User: The target is Integron, from Sphingomonadales.

Target sequence: MRGLLLLLPLLAAGCQERSDIDTSRGSTTPAYERVENAAIDEGGLETPVRVGESGPSFPACTARGTTRRLAEGQGLAVRAAPFEGAGQVAELPAGASFFVCTRSIDQRWLGVVFDDAGAASPACGVSRPVADRRAYDGPCRAGWVASASVRLTAG

Starting minibinder: HPSFEDFLDEFEREFERFVRRTMKNHREEMYDINQQIEKVRKYLKKNPGDKFARKYLRQLLIDRIIMHIEFLITMYFLFQFMRLFRRFRRLRA

Computed backbone of the complex, before any changes:
Amino acid sequence: MRGLLLLLPLLAAGCQERSDIDTSRGSTTPAYERVENAAIDEGGLETPVRVGESGPSFPACTARGTTRRLAEGQGLAVRAAPFEGAGQVAELPAGASFFVCTRSIDQRWLGVVFDDAGAASPACGVSRPVADRRAYDGPCRAGWVASASVRLTAG
Amino acid sequence: HPSFEDFLDEFEREFERFVRRTMKNHREEMYDINQQIEKVRKYLKKNPGDKFARKYLRQLLIDRIIMHIEFLITMYFLFQFMRLFRRFRRLRA
Repeated sequence: MRGLLLLLPLLAAGCQERSDIDTSRGSTTPAYERVENAAIDEGGLETPVRVGESGPSFPACTARGTTRRLAEGQGLAVRAAPFEGAGQVAELPAGASFFVCTRSIDQRWLGVVFDDAGAASPACGVSRPVADRRAYDGPCRAGWVASASVRLTAG
Repeated sequence: HPSFEDFLDEFEREFERFVRRTMKNHREEMYDINQQIEKVRKYLKKNPGDKFARKYLRQLLIDRIIMHIEFLITMYFLFQFMRLFRRFRRLRA
């Protein structure tokens, strides 16, 4: 689906690929060296949010989203993997505006990127193209949110 | 200023790059989902009662099939277009 929707624009765009090629660098600090108190093994499964799926002619994350239909006083849970029951790694406040970078194959989850305040900050580095599809490794936070709780906005 | 034939040459080159990128992306996505499947299977050996992870594994297996079918359909249309485009260019010569 996502590949099919993007084929036509790339065919029409021609060669717009003189993008910078500094995409191999992110601020990846492994929390520890392979941490012994690894919440990873206790927190269960993780699925990285990938960026650049639309190709080098488009921003690494092509859309934005905001919250919708949250219960009163609740935020939007951000999960480590795109499934019900995955560990929660953050919570976005109602009305937050974040980058939407990818979608799970079953369409039920969105891969999002946001800064420490829960916002779509230019500092996240996903407003510009990347050369190749890759896991997000920039300075902002990433995770998975339920599609039903997100209203997509222009990117 | 570039000729129409130069434009067609450039379009054909860009289309071929797009096809190669599509194939590369599919290979990477298949690698990623296969790695995720293995990770979930290992997790379930340690946590056999986790019903959410078991459901996730089932969904990953379905997703893998869907991804491959999507790719085959995409490649069929891309190759048909390329065949027609090359025939068009030959008829102009």

Reply: All structures and outcomes here are computed predictions, judged at the interface rather than measured.

User: What does Tyr43Trp/Tyr56Ile/Glu70Tyr do to the starting binder?

Reply: Computed binding goes down sharply. Originally, Tyr43 rests on target Leu45, Glu70 lies against target Met1, and Tyr56 hydrogen-bonds to target Thr47 while touching Pro82 and Phe83. The variant cannot be placed reliably, so its contacts are unknown. Isoleucine lacks tyrosine's ring and hydroxyl, which may matter. The start remains the working design.

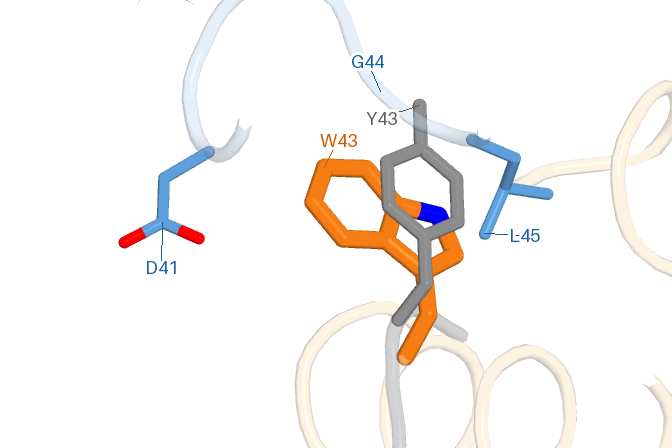
Tyr43Trp overlaid on the earlier pose near target Asp41, Gly44 and Leu45, with the old side chain gray, the new one orange and target residues blue. Each close-up shows one of several predicted models, with close polar atoms joined by dashes; some don't hold up in repeat predictions, and the text doesn't count them.

User: What about Phe52Val/Tyr56Gln/Asp63Ser?

Reply: This is far inferior by the score and is dropped. Phe52 and Tyr56 normally cover the target loop from Pro82 to Gly85, while Asp63 meets target Ile105. No dependable pose emerges. Removing both rings plausibly strips that loop of its partners, though the swaps cannot be separated.

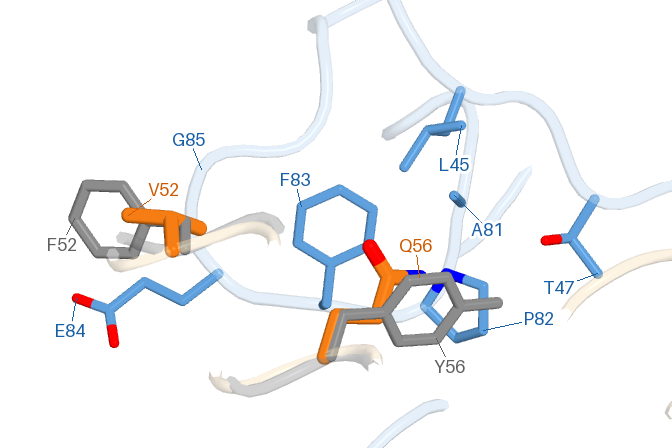
Tyr56Gln and Phe52Val overlaid on the earlier pose near target Thr47 and Pro82 to Gly85.

User: And Gln59Leu alone?

Reply: Computed binding is essentially unchanged. Glutamine touches target Asp106, and the hydrophobic leucine also reaches Ile105. However, the binder shifts, losing contacts that include Asp32's salt bridge to target Arg133. Gains and losses may cancel, and Gln59 stays.

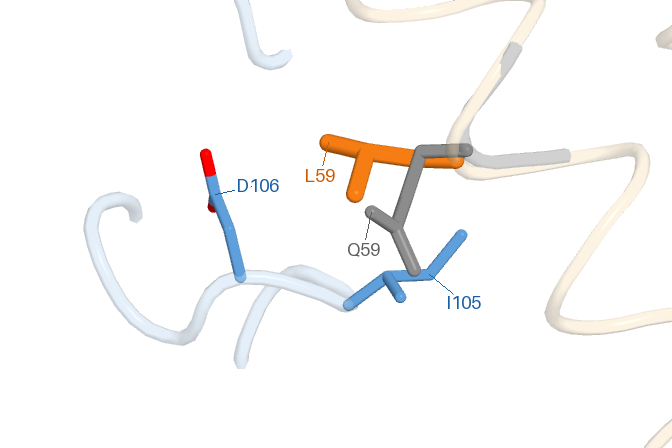
Gln59Leu beside target Ile105 and Asp106, with the old binder overlaid on the new pose.

User: How does Phe52Tyr fare?

Reply: It is about level by the score. Despite a shifted pose, either ring lies against target Phe83, Glu84 and Gly85, and the added hydroxyl finds no hydrogen bond to the target. The working design keeps Phe52.

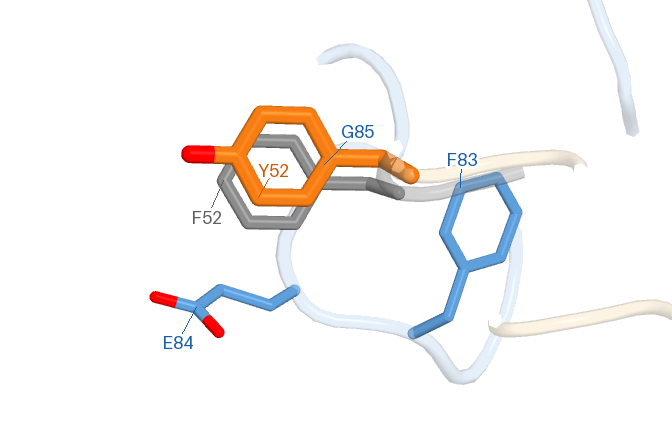
Phe52Tyr beside target Phe83, Glu84 and Gly85, with the old binder overlaid on the new pose.

User: What about the same swap on the first helix, Phe18Tyr?

Reply: It is expected to make little difference and is not kept. Tyrosine retains phenylalanine's contact with target Leu10, and also touches Leu6 and hydrogen-bonds to its backbone. The accompanying shift brings binder Asp63 near target Asp106, where repulsion may offset the gain.

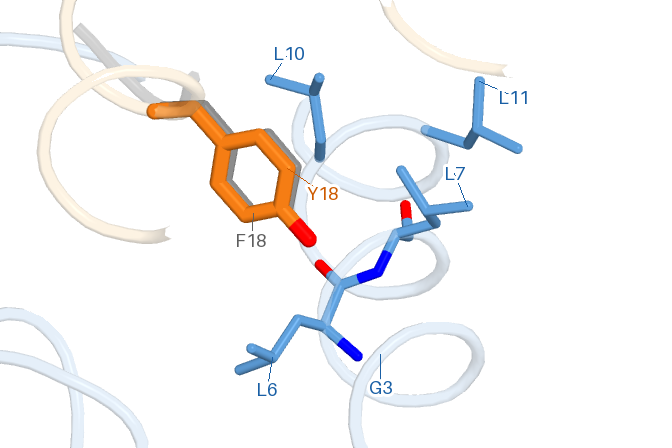
Phe18Tyr near target Leu6, Leu7 and Leu10.

User: Suppose the step is Phe18His/Lys39Arg/Tyr43Asn?

Reply: That is expected to hurt. His18 lets go of target Leu10. Lys39 and Tyr43 both lay against target Leu45, but Arg39 moves to Gly44, giving up lysine's hydrogen bond to the Glu46 backbone, and Asn43 only grazes Asp41. Binder Gln36 also loses its hydrogen bond to target Thr47. Uncovering the leucines may be the cost, and the set is discarded.

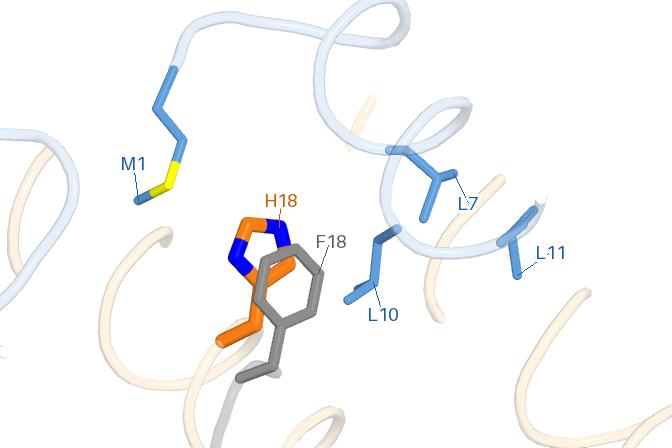
Phe18His near target Leu7, Leu10 and Leu11.

User: What happens with Arg21Phe?

Reply: Computed binding goes up, and this becomes the working design. Arginine touched target Pro56, whereas in the shifted pose phenylalanine lies on Ser54 and Gly55. Glycine leaves its backbone exposed, which probably suits a flat ring better than a flexible, charged chain.

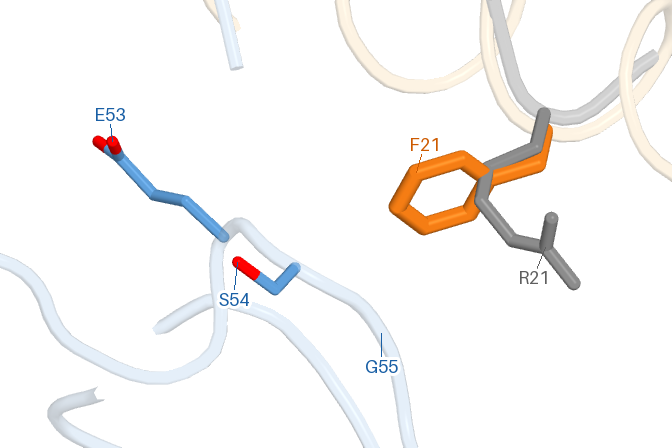
Arg21Phe beside target Glu53, Ser54 and Gly55, with the old binder overlaid on the new pose.

User: Then Asn25Tyr/Val40Phe/Tyr43Phe?

Reply: The result is much inferior by the score and is set aside. Beforehand, Asn25 brushes target Glu53, while Val40 and Tyr43 share target Leu45. The added rings at 25 and 40 might crowd the interface, but without a trustworthy pose that remains a guess.

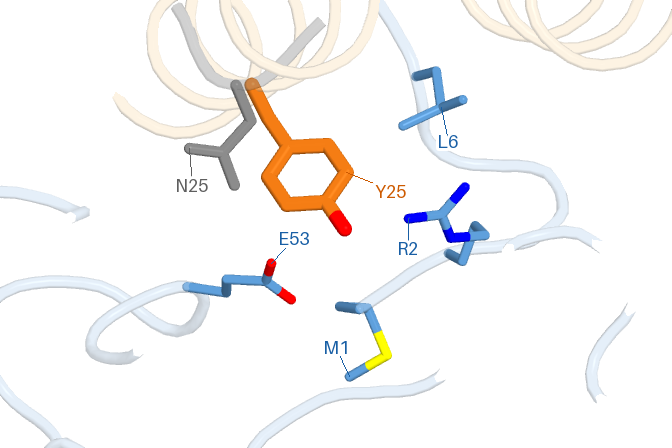
Asn25Tyr overlaid on the earlier pose near target Arg2, Leu6 and Glu53.

User: How about Phe18Ala/Phe21Glu/Val40Ile?

Reply: These swaps are expected to hurt badly, so none is kept. Phe18 has no stable target contact by now, Val40 touches target Leu45, and Phe21 covers target Ser54 and Gly55. The variant's placement is uncertain. Trading that ring for a negative charge near target Glu53 is one plausible cause.

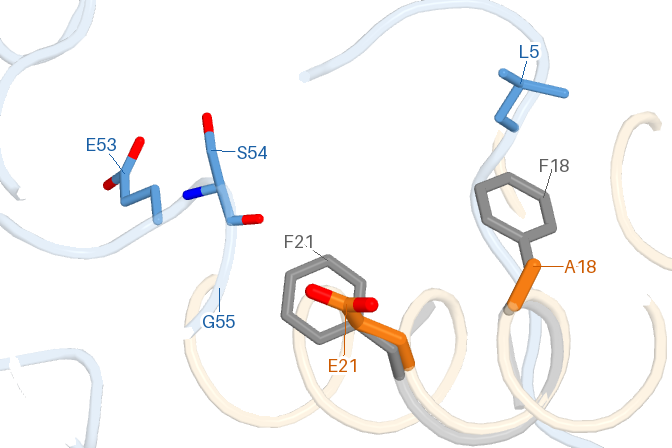
Phe21Glu and Phe18Ala overlaid on the earlier pose near target Leu5, Glu53, Ser54 and Gly55.

User: And Phe21Gln/Tyr31Glu/Tyr43His?

Reply: Computed binding goes down, leaving the working design as it is. Gln21 loses the ring's hold on target Ser54 and Gly55. Binder position 31 has no consistent target contact either way, and His43 rests on target Leu45 as tyrosine did. Position 21 is therefore the likeliest source, though it is not isolated.

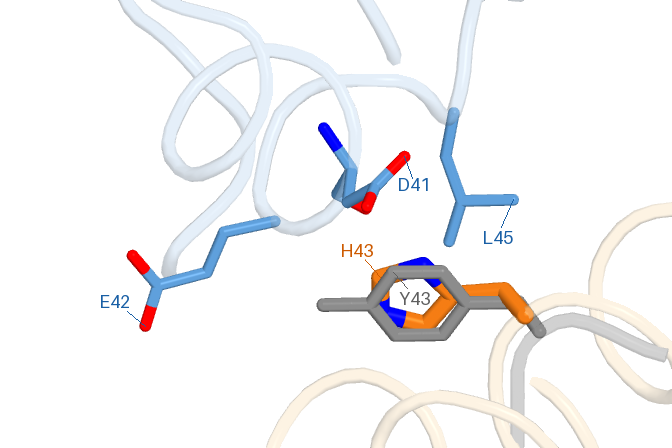
Tyr43His near target Asp41, Glu42 and Leu45, with the old binder overlaid on the new pose.

User: What does Phe18His/Tyr43His/Ala53Leu give?

Reply: It is superior by the score, and all three swaps carry forward. Ala53 scarcely reached target Leu45 and Phe83, but leucine packs against both, plausibly filling a hydrophobic gap. His43 stays on Leu45, and His18 skims target Leu7.

The pose shifts too. Binder Asn25 and Glu28 engage target Arg133, the latter through a salt bridge, and Gln36 hydrogen-bonds to the target's Leu45 backbone. Binder Lys39 and Tyr56 lose their hydrogen bonds to the target. No single swap can take the credit.

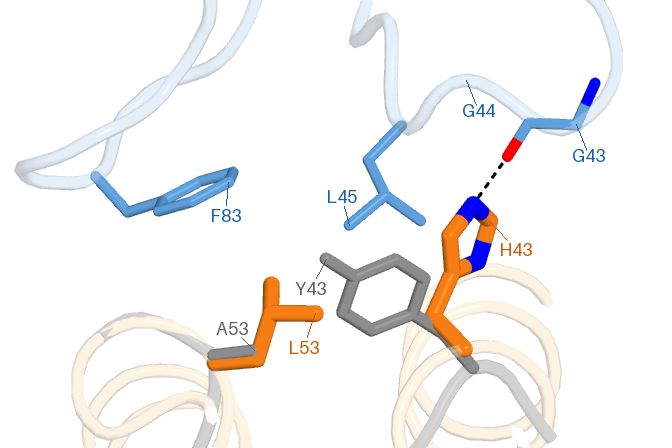
Tyr43His and Ala53Leu near target Gly43, Gly44, Leu45 and Phe83, with the old binder overlaid on the new pose.

User: What follows from His18Leu/Val40Tyr/Thr74His?

Reply: Computed binding goes down steeply, and the step is rejected. In the working design, His18 only skims target Leu7, Thr74 has no lasting target contact, and Val40 sits against target Leu45. Tyrosine may be too bulky there, although no credible pose is available to show it.

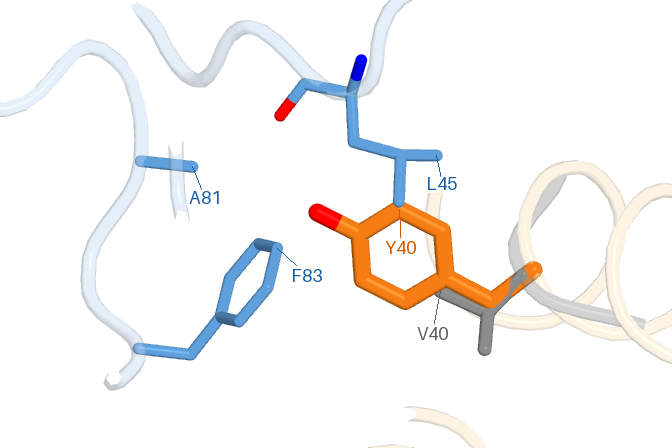
Val40Tyr overlaid on the earlier pose near target Leu45, Ala81 and Phe83.

User: What about Val40Leu/Phe52Ile/Asp63Asn?

Reply: This combination is inferior by the score and is not adopted. Leu40 still meets target Leu45, and Asn63 keeps target Ile105 while removing the like charge beside Asp106. But Ile52 touches target Phe83 instead of Glu84 and Gly85. Binder Asn25 also leaves target Arg133, and Gln36 loses its hydrogen bond to target Thr47. These losses may outweigh the eased repulsion.

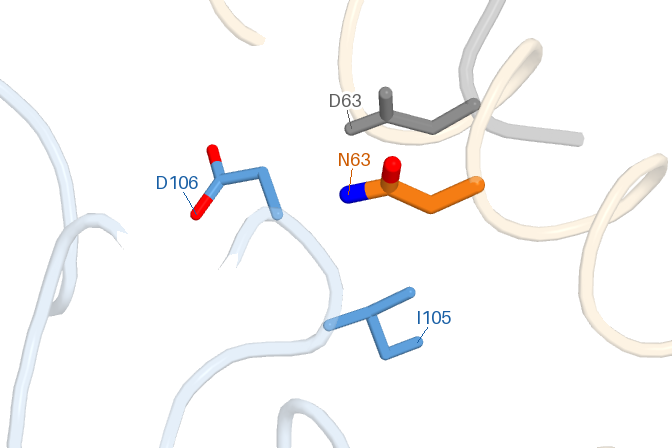
Asp63Asn beside target Ile105 and Asp106.

User: And Phe21Thr by itself?

Reply: It is expected to hurt, so Phe21 stays. The ring now lies on target Glu53 and Gly55, whereas threonine makes no persistent contact, probably because it is too short. As the binder moves, its Ile66 also parts from target Ile105. This lone swap supports the value of the ring.

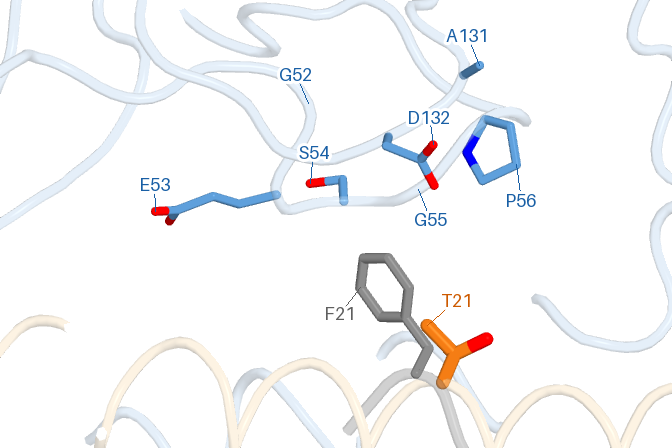
Phe21Thr near target Gly52 to Pro56, Ala131 and Asp132.

User: How does Lys39Arg/Ile66Val/Met67Leu turn out?

Reply: Computed binding goes up, making this the working design. Arg39 grazes target Gly44 and Leu45, as lysine did, and also brushes Ile40. Val66 and Leu67 lie against target Ile105, like their predecessors. The pose shifts, but such similar contacts do not explain the gain.

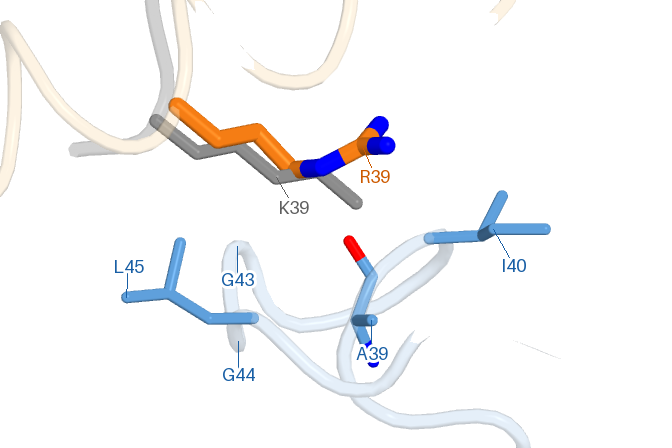
Lys39Arg near target Ala39, Ile40, Gly43, Gly44 and Leu45.

User: Which design is best overall?

Reply: That last one, which is far superior to the start by the score and has a confidently predicted interface. It carries Phe18His/Arg21Phe/Lys39Arg/Tyr43His/Ala53Leu/Ile66Val/Met67Leu.

Final sequence: HPSFEDFLDEFEREFERHVRFTMKNHREEMYDINQQIERVRKHLKKNPGDKFLRKYLRQLLIDRIVLHIEFLITMYFLFQFMRLFRRFRRLRA

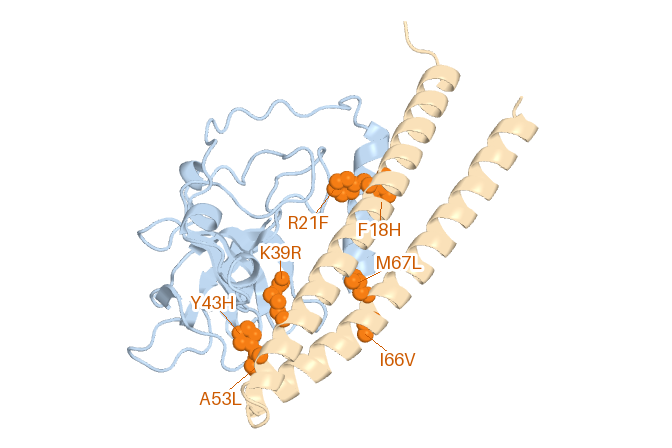
The whole final complex, with the target pale blue, the binder pale orange and side chains that differ from the start as orange spheres.

User: So what does this target want from a binder?

Reply: The predictions most clearly favor an aromatic ring at binder position 21, lying across target Glu53, Gly55 and Pro56. They also favor enclosing target Leu45 with a compact Val40, a ring such as His43, and a hydrophobic Leu53 that reaches target Phe83. Aromatic residues at binder 52 and 56 cover the target's Phe83 to Gly85 loop, and aliphatic ones at 66 and 67 meet target Ile105. Binder Phe15, His18 and Leu78 lie along the target's leucine-rich helix.

Among the modelled polar contacts, acidic binder residues at 28, 29 and 32 pair with target Arg133, Arg2 and Arg50. Binder Lys24 and Lys55 pair with target Asp132 and Glu84, and Gln36 hydrogen-bonds to target Thr47 and the Leu45 backbone.

The predictions argue against small or polar replacements at binder position 21. They also caution against enlarging Val40 or removing the rings at 43, 52 and 56, though that evidence comes only from combined swaps.